The surface covered by the binder was mostly helical. It ran from an N-terminal helix bearing lysines and a leucine to a later helix bearing a tryptophan, with loops at its edges. It belonged to a DUF336-domain-containing protein from Mucorales, and the sequence may represent just one domain.

Target sequence: MAVQEAQKLLEKIEEQEQRLQFDTFSSQDALEIGQLILKHVQNDHGNRPVAIDITANGMCVFRFAMDGTSPDNEAWIKRKSNTVNRFRHSSYWMGNSLIVKGRTLEQGSFISEYDYATHGGSFPLHVKNVGMIGTITVTGLKQWEDHGVIVASLEEYLTSK

Starting design, a helical minibinder of 63 residues: SKEADEKADLLADAILDFAKSKLKSEKERLAAAKTPEQRKSAKVFFKTKREDPDLMEKLMGDN

All structures here were predicted, and every outcome came from scoring their interfaces rather than from measurement.

The binder's first helix lay across the target's Lys8, Leu9 and Lys12 and reached Trp144, while its fourth helix met Leu9, Tyr92 and Trp144. Each step mutated the best design so far, called the reference, and was compared with it.

The first step, K43E, reversed a charge in the binder's third helix, where Lys43 had no steady contact with the target. It was predicted to improve binding and became the reference. Glu43 made no steady contact either, although the binder's Lys58 now rested against the target's Ile99. Any benefit was probably indirect.

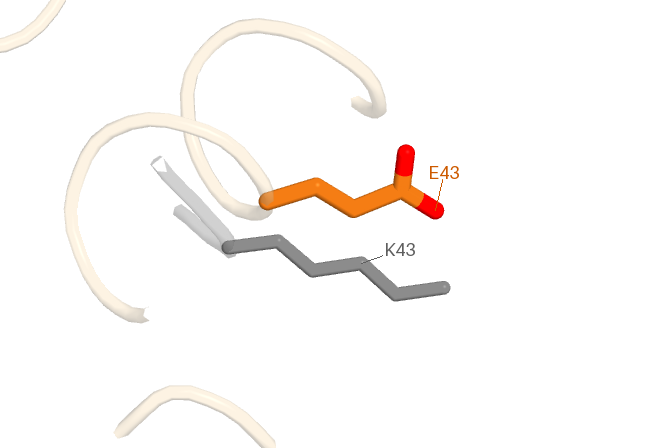
K43E, with no target residue near enough to draw; close-ups show the old side chain in gray, the new one in orange and target residues in blue. Throughout, dashed lines are the polar contacts of just the one model drawn; only those that persist from model to model count as bonds in the text.

D9Q neutralized Asp9 in the first helix, which lay against the target's Lys8 and formed a salt bridge with Lys12. The mutation was predicted to destabilize the complex greatly, and the binder could no longer be placed with confidence. An amide can hydrogen-bond to lysine but cannot balance its charge, which may have contributed.

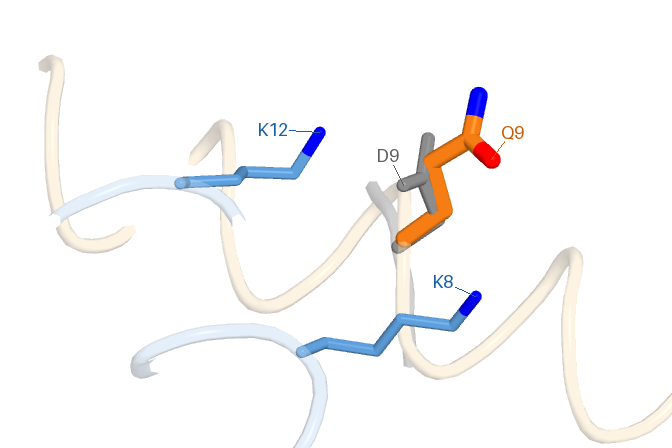
D9Q laid onto the earlier pose, with the target's Lys8 and Lys12.

K20R changed Lys20, at the end of the first helix, which covered the target's Gly148 and Ala152 and paired with Glu155. The variant was inferior by the score. Arg20 kept the salt bridge but leaned on Val151 instead and approached the target's Arg19. Repulsion between the arginines, or the shifted packing, could account for the loss.

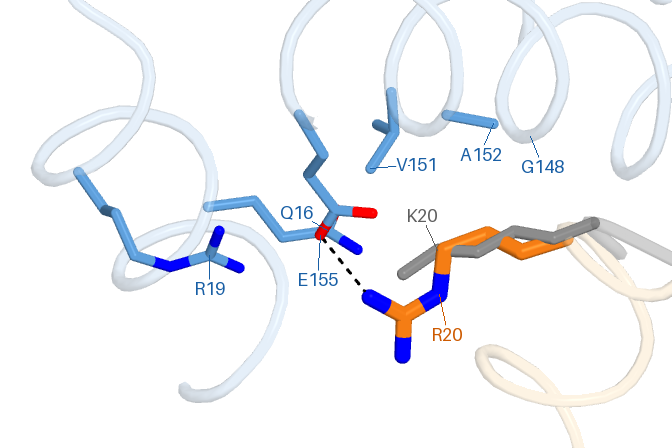
K20R among the target's Gln16, Arg19, Gly148, Val151, Ala152 and Glu155.

Ile15 of the first helix made a hydrophobic contact with the target's Leu9, and I15Y put an aromatic ring there. Predicted binding was severely impaired, with no reliable pose. Tyrosine is longer than isoleucine and has a polar tip, so it may not have fitted the space beside Leu9.

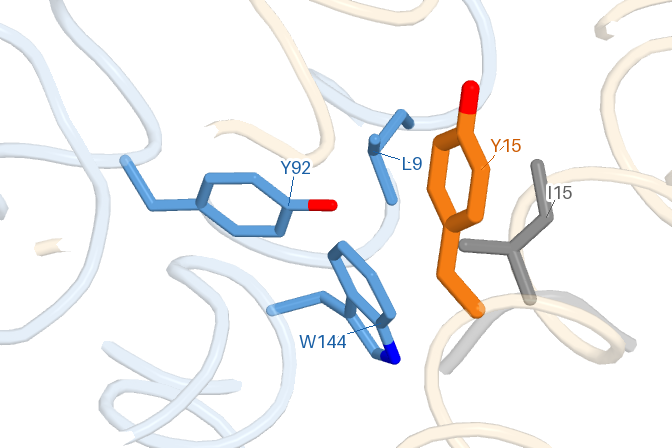
I15Y with the target's Leu9, Tyr92 and Trp144.

A12R enlarged the binder's Ala12, which nestled among the target's Lys8, Leu9 and Lys12. This variant scored as far inferior, and its placement was uncertain. Arginine would bring both bulk and positive charge into a close contact flanked by lysines, and either could have been harmful.

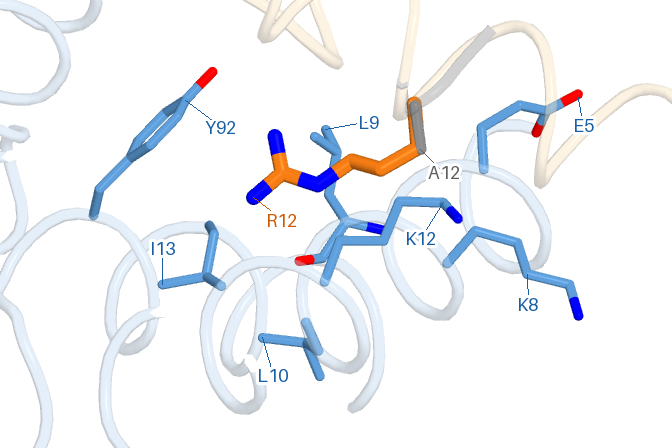
A12R laid onto the earlier pose, with target residues including Lys8, Leu9 and Lys12.

The next step was P36E+N63G. Pro36, in the third helix, had no steady target contact, and the C-terminal Asn63 only grazed the target's His119 in the reference. Together the mutations were predicted to stabilize the complex greatly, and both were carried forward.

Glu36 remained clear of the target, while the Gly63 backbone hydrogen-bonded to the target's Lys80. The binder's Leu11 gained contact with Glu5 and its Leu16 with Tyr92, whereas its Lys58 lost the target's Ala2 and its Leu59 lost Glu5. A more flexible tail or an altered third helix might have let the binder settle differently, but neither mutation was tested alone.

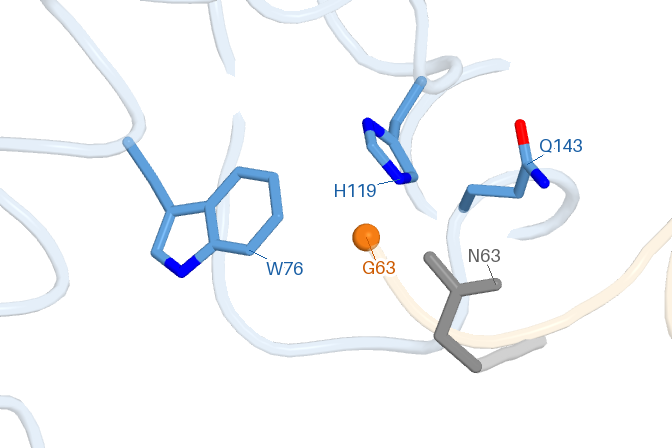
N63G, with the old binder laid onto the new pose, near the target's Trp76, His119 and Gln143.

K20I+G61L introduced hydrophobic side chains at two binder positions. Lys20 had contacted the target's Gly148, Ala152 and Glu155, and Gly61, in the tail, had shared a backbone hydrogen bond with Gln143. The pair was predicted to impair binding severely and yielded no dependable pose. Isoleucine cannot form the salt bridge, and leucine restricts a backbone more than glycine does, so either could have been responsible.

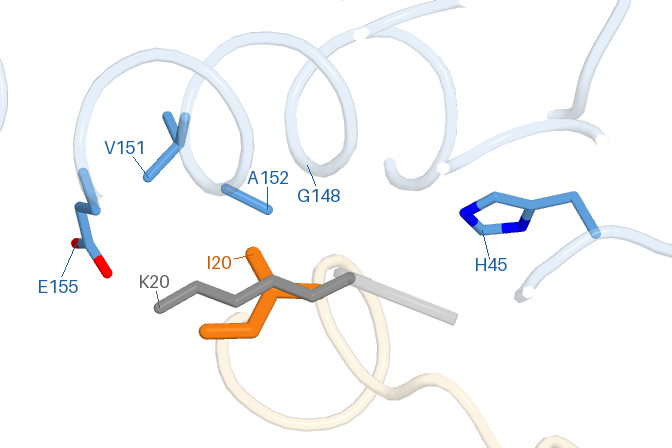
K20I with the target's His45, Gly148, Val151, Ala152 and Glu155.

D9G removed the side chain with which the binder's Asp9 met the target's Lys8 and Lys12. By the score, the result was inferior. Gly9 only brushed the lysines and had no salt bridge, which again suggested that the negative charge mattered. The contacts did not explain why glycine cost less than glutamine.

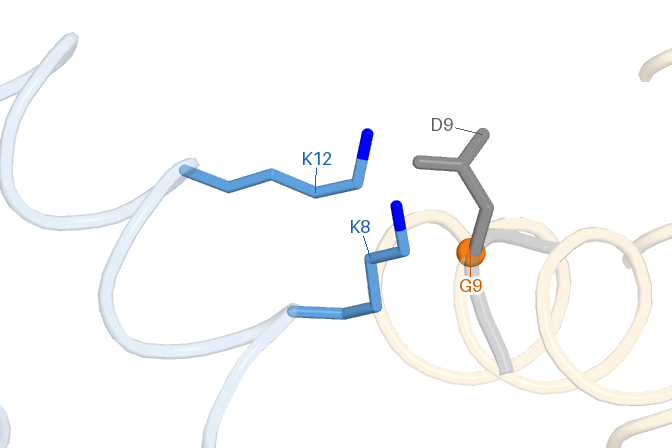
D9G beside the target's Lys8 and Lys12.

In D9L+A19E, the binder's Asp9, partner of the same lysines, became hydrophobic, while its Ala19, which sat against the target's Trp144, became acidic. A large destabilization was predicted, and no pose could be trusted. Losing the acid had already been costly, so this step could not show whether a glutamate beside Trp144 did additional harm.

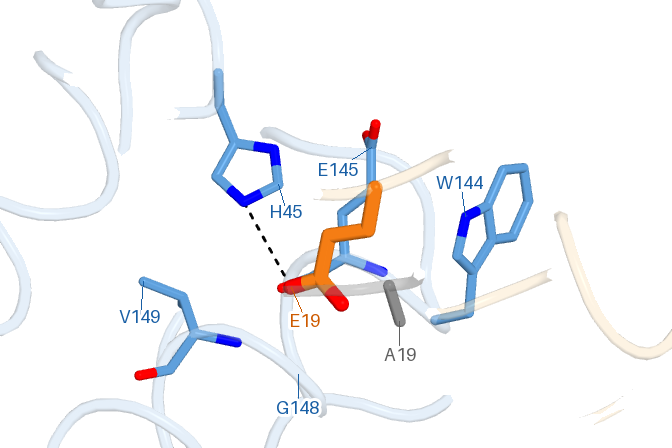
A19E with the target's His45, Trp144, Glu145, Gly148 and Val149.

D13P+L59I altered the first and fourth helices. Asp13 had formed a salt bridge with the target's Lys12, and Leu59 had touched Leu9 while its backbone hydrogen-bonded to Tyr92. The variant proved far inferior by the score and lacked a credible pose. Proline removes the charge and tends to break a helix, making it the likelier cause, although the differently branched isoleucine could also have contributed.

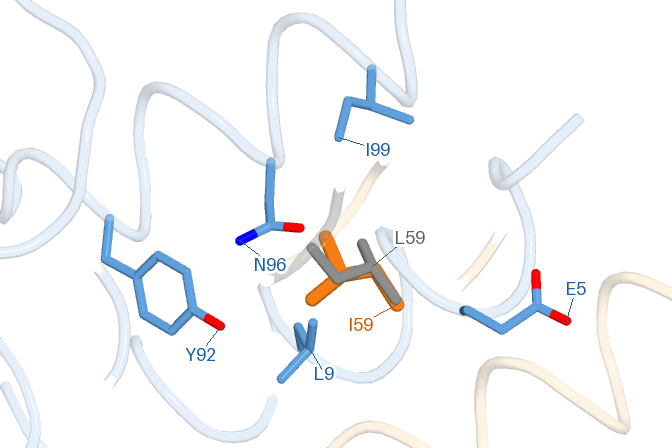
L59I laid onto the earlier pose, with the target's Glu5, Leu9, Tyr92, Asn96 and Ile99.

A12G took away the methyl group that the binder's Ala12 set among the target's Lys8, Leu9 and Lys12. This was predicted to impair binding greatly, leaving the binder's position unresolved. Glycine both leaves a gap and favors helices less. Together with the arginine result, this suggested a site suited to a small, helix-forming side chain.

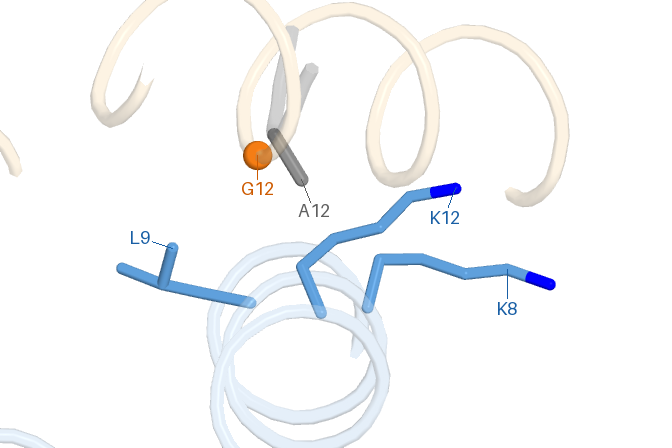
A12G with the target's Lys8, Leu9 and Lys12.

K22Y changed the loop after the binder's first helix, where Lys22 made a backbone-to-backbone hydrogen bond with the target's Asp44. The mutation was predicted to destabilize the complex. Tyr22 kept that bond and added contacts with the target's His45 and Arg48. The contacts offered no clear reason for the decline, and they showed that touching more of the target need not help.

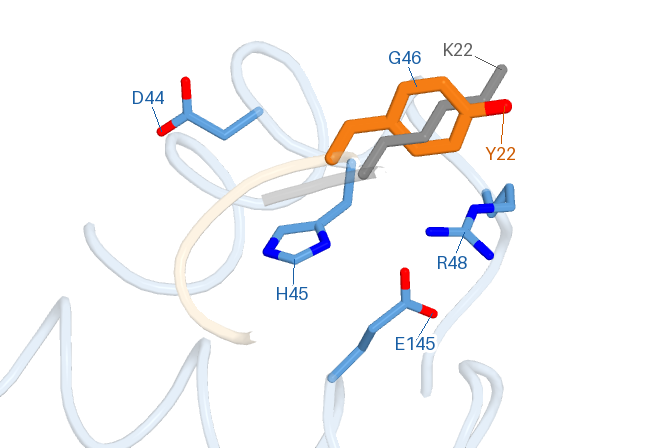
K22Y with the target's Asp44, His45, Gly46, Arg48 and Glu145.

K20V+G61L replaced the binder's Lys20, which reached the target's Gly148, Ala152 and Glu155, and its Gly61, bonded through the backbone to Gln143. The score ranked this variant as far inferior. Val20 still covered Gly148 and Ala152 but lost the salt bridge, and the Leu61 backbone still bonded to Gln143.

Elsewhere, the binder's Ala19 gained a backbone hydrogen bond to His45 and its Leu59 regained Glu5, while its Leu16 lost Ile13 and its Lys22 lost the bond to Asp44. The missing salt bridge was a plausible cause, but both hydrophobic replacements of Lys20 came with G61L, so their effects could not be separated.

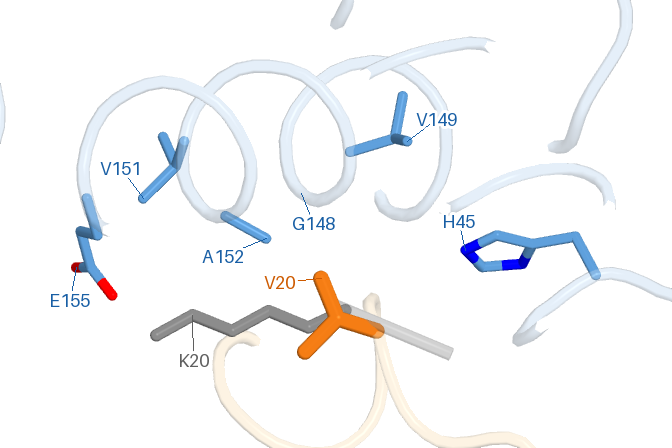
K20V with the target's His45, Gly148, Val149, Val151, Ala152 and Glu155.

F18R+F45L replaced phenylalanines in the binder's first and third helices, both of which lay against the target's Trp144. The combination was predicted to destabilize the complex severely, and no convincing pose emerged. Losing aromatic packing around the tryptophan, perhaps along with packing inside the binder, was a likely reason, though each mutation's share remained unknown.

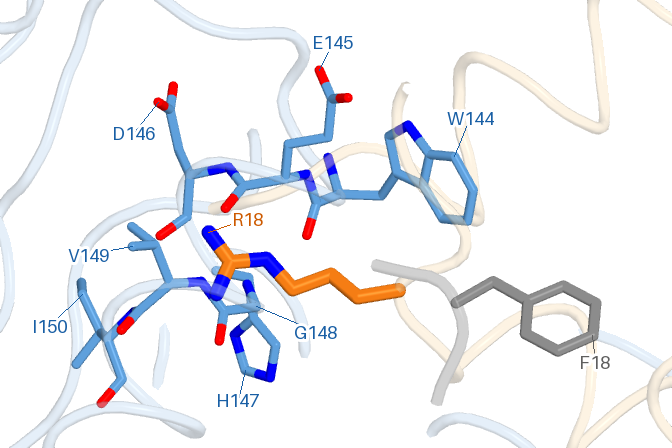
F18R laid onto the earlier pose, with the target's residues from Trp144 to Ile150.

K22P placed a proline in the binder's loop, at the lysine whose backbone bonded to the target's Asp44. It was predicted to improve binding and joined the reference. The hydrogen bond disappeared, but Pro22 fitted against the target's His45, Trp144 and Glu145. The binder's Leu23 also reached His45, while its Leu11 lost Glu5. Unlike tyrosine, the compact proline ring engaged Trp144, and it may also have stiffened the loop in a useful shape.

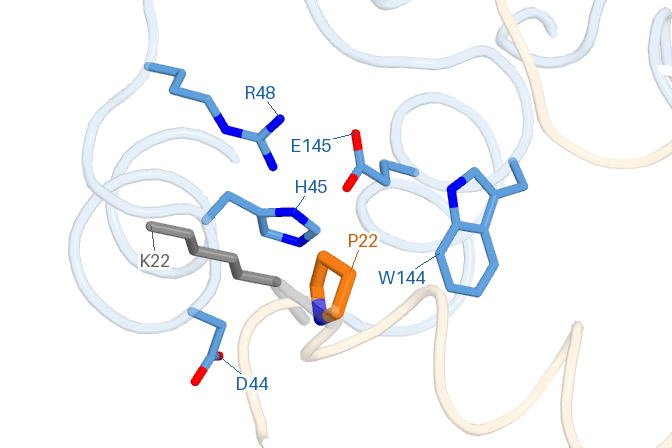
K22P with the target's Asp44, His45, Arg48, Trp144 and Glu145.

D9E+M60F lengthened the binder's acid facing the target's Lys8 and Lys12 and replaced Met60, which touched Trp144 from the fourth helix. The pair was inferior by the score. Glu9 formed salt bridges with both lysines but came near the target's like-charged Glu11. Phe60 still touched Trp144, and the binder's Leu11 regained Glu5. From this step alone, either charge repulsion or a poorly fitting ring was possible.

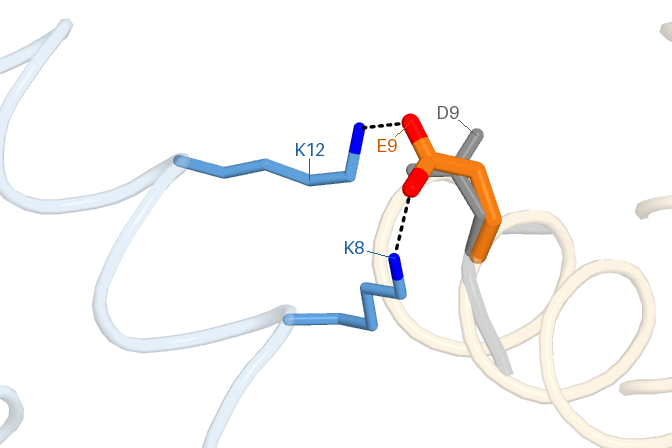
D9E with the target's Lys8 and Lys12.

M60H changed only the binder's Met60, the neighbor of the target's Trp144. Binding was predicted to be impaired, although His60 kept the contact. A flexible, nonpolar methionine may adapt to the tryptophan better than a rigid ring does, which would fit the phenylalanine variant too.

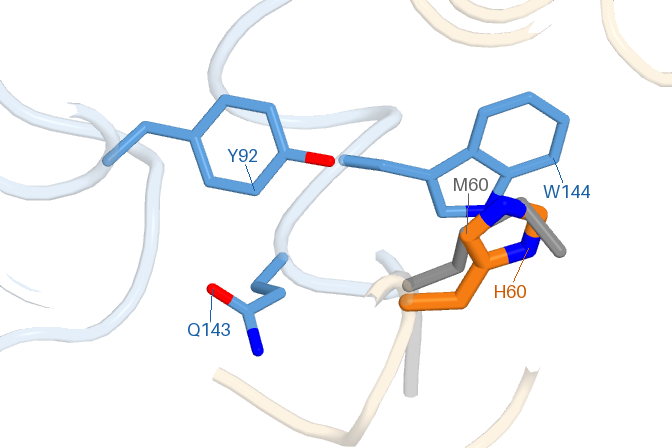
M60H with the target's Tyr92, Gln143 and Trp144.

D9E on its own extended the binder's Asp9, which lay against the target's Lys8 and paired with Lys12. The score was essentially unchanged, and the reference kept its aspartate. Glu9 paired with both lysines, so retaining the charge seemed sufficient and the added salt bridge brought no evident gain. This also pointed to M60F as the likelier source of the loss in D9E+M60F.

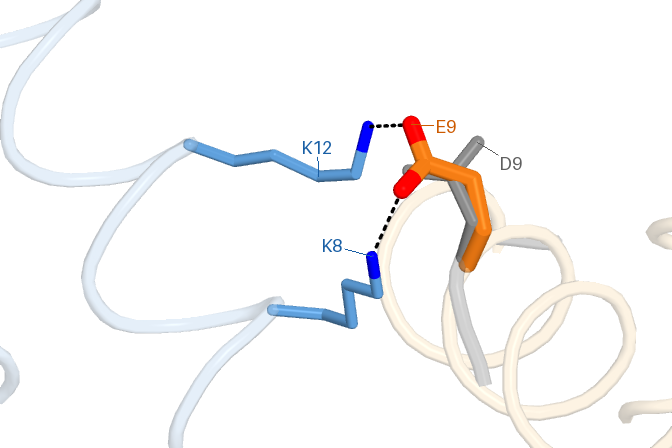
D9E alone, beside the target's Lys8 and Lys12.

The best design overall carried K22P+P36E+K43E+N63G. It was far superior to the starting design by the score, and its interface was predicted with confidence.

Final sequence: SKEADEKADLLADAILDFAKSPLKSEKERLAAAKTEEQRKSAEVFFKTKREDPDLMEKLMGDG

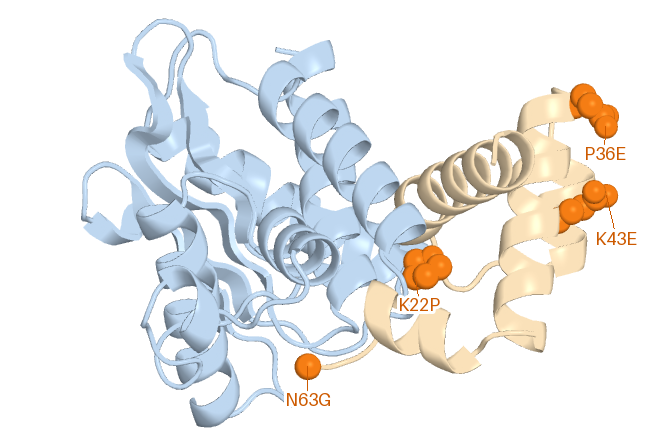
The final complex, with the target in pale blue, the binder in pale orange and the side chains that differ from the start as orange spheres.

On the target's N-terminal helix, the predictions favored acids facing the lysines and closely fitted nonpolar groups around Leu9. Binder position 9 accepted aspartate or glutamate, while Asp5 and Asp13 supplied further salt bridges. Alanine was preferred at position 12 and isoleucine at 15, with Leu16 and Leu59 completing the packing.

Around the target's Trp144, the favored design used Phe18, Ala19, Pro22, Phe45 and Met60, with single mutations supporting the proline and methionine most directly. Lysine at binder position 20 suited the target's Glu155 better than arginine did. Glutamates at 36 and 43 and glycine at 63 accompanied the predicted gains, though only Glu43 was tested alone.

The predictions argued against an uncharged residue at binder position 9, arginine or glycine at 12, tyrosine at 15 or 22, and histidine or probably phenylalanine at 60. On the weaker evidence of paired mutations, they also discouraged putting proline within the first helix, removing the phenylalanines beside Trp144, and combining a hydrophobic residue at 20 with leucine at 61.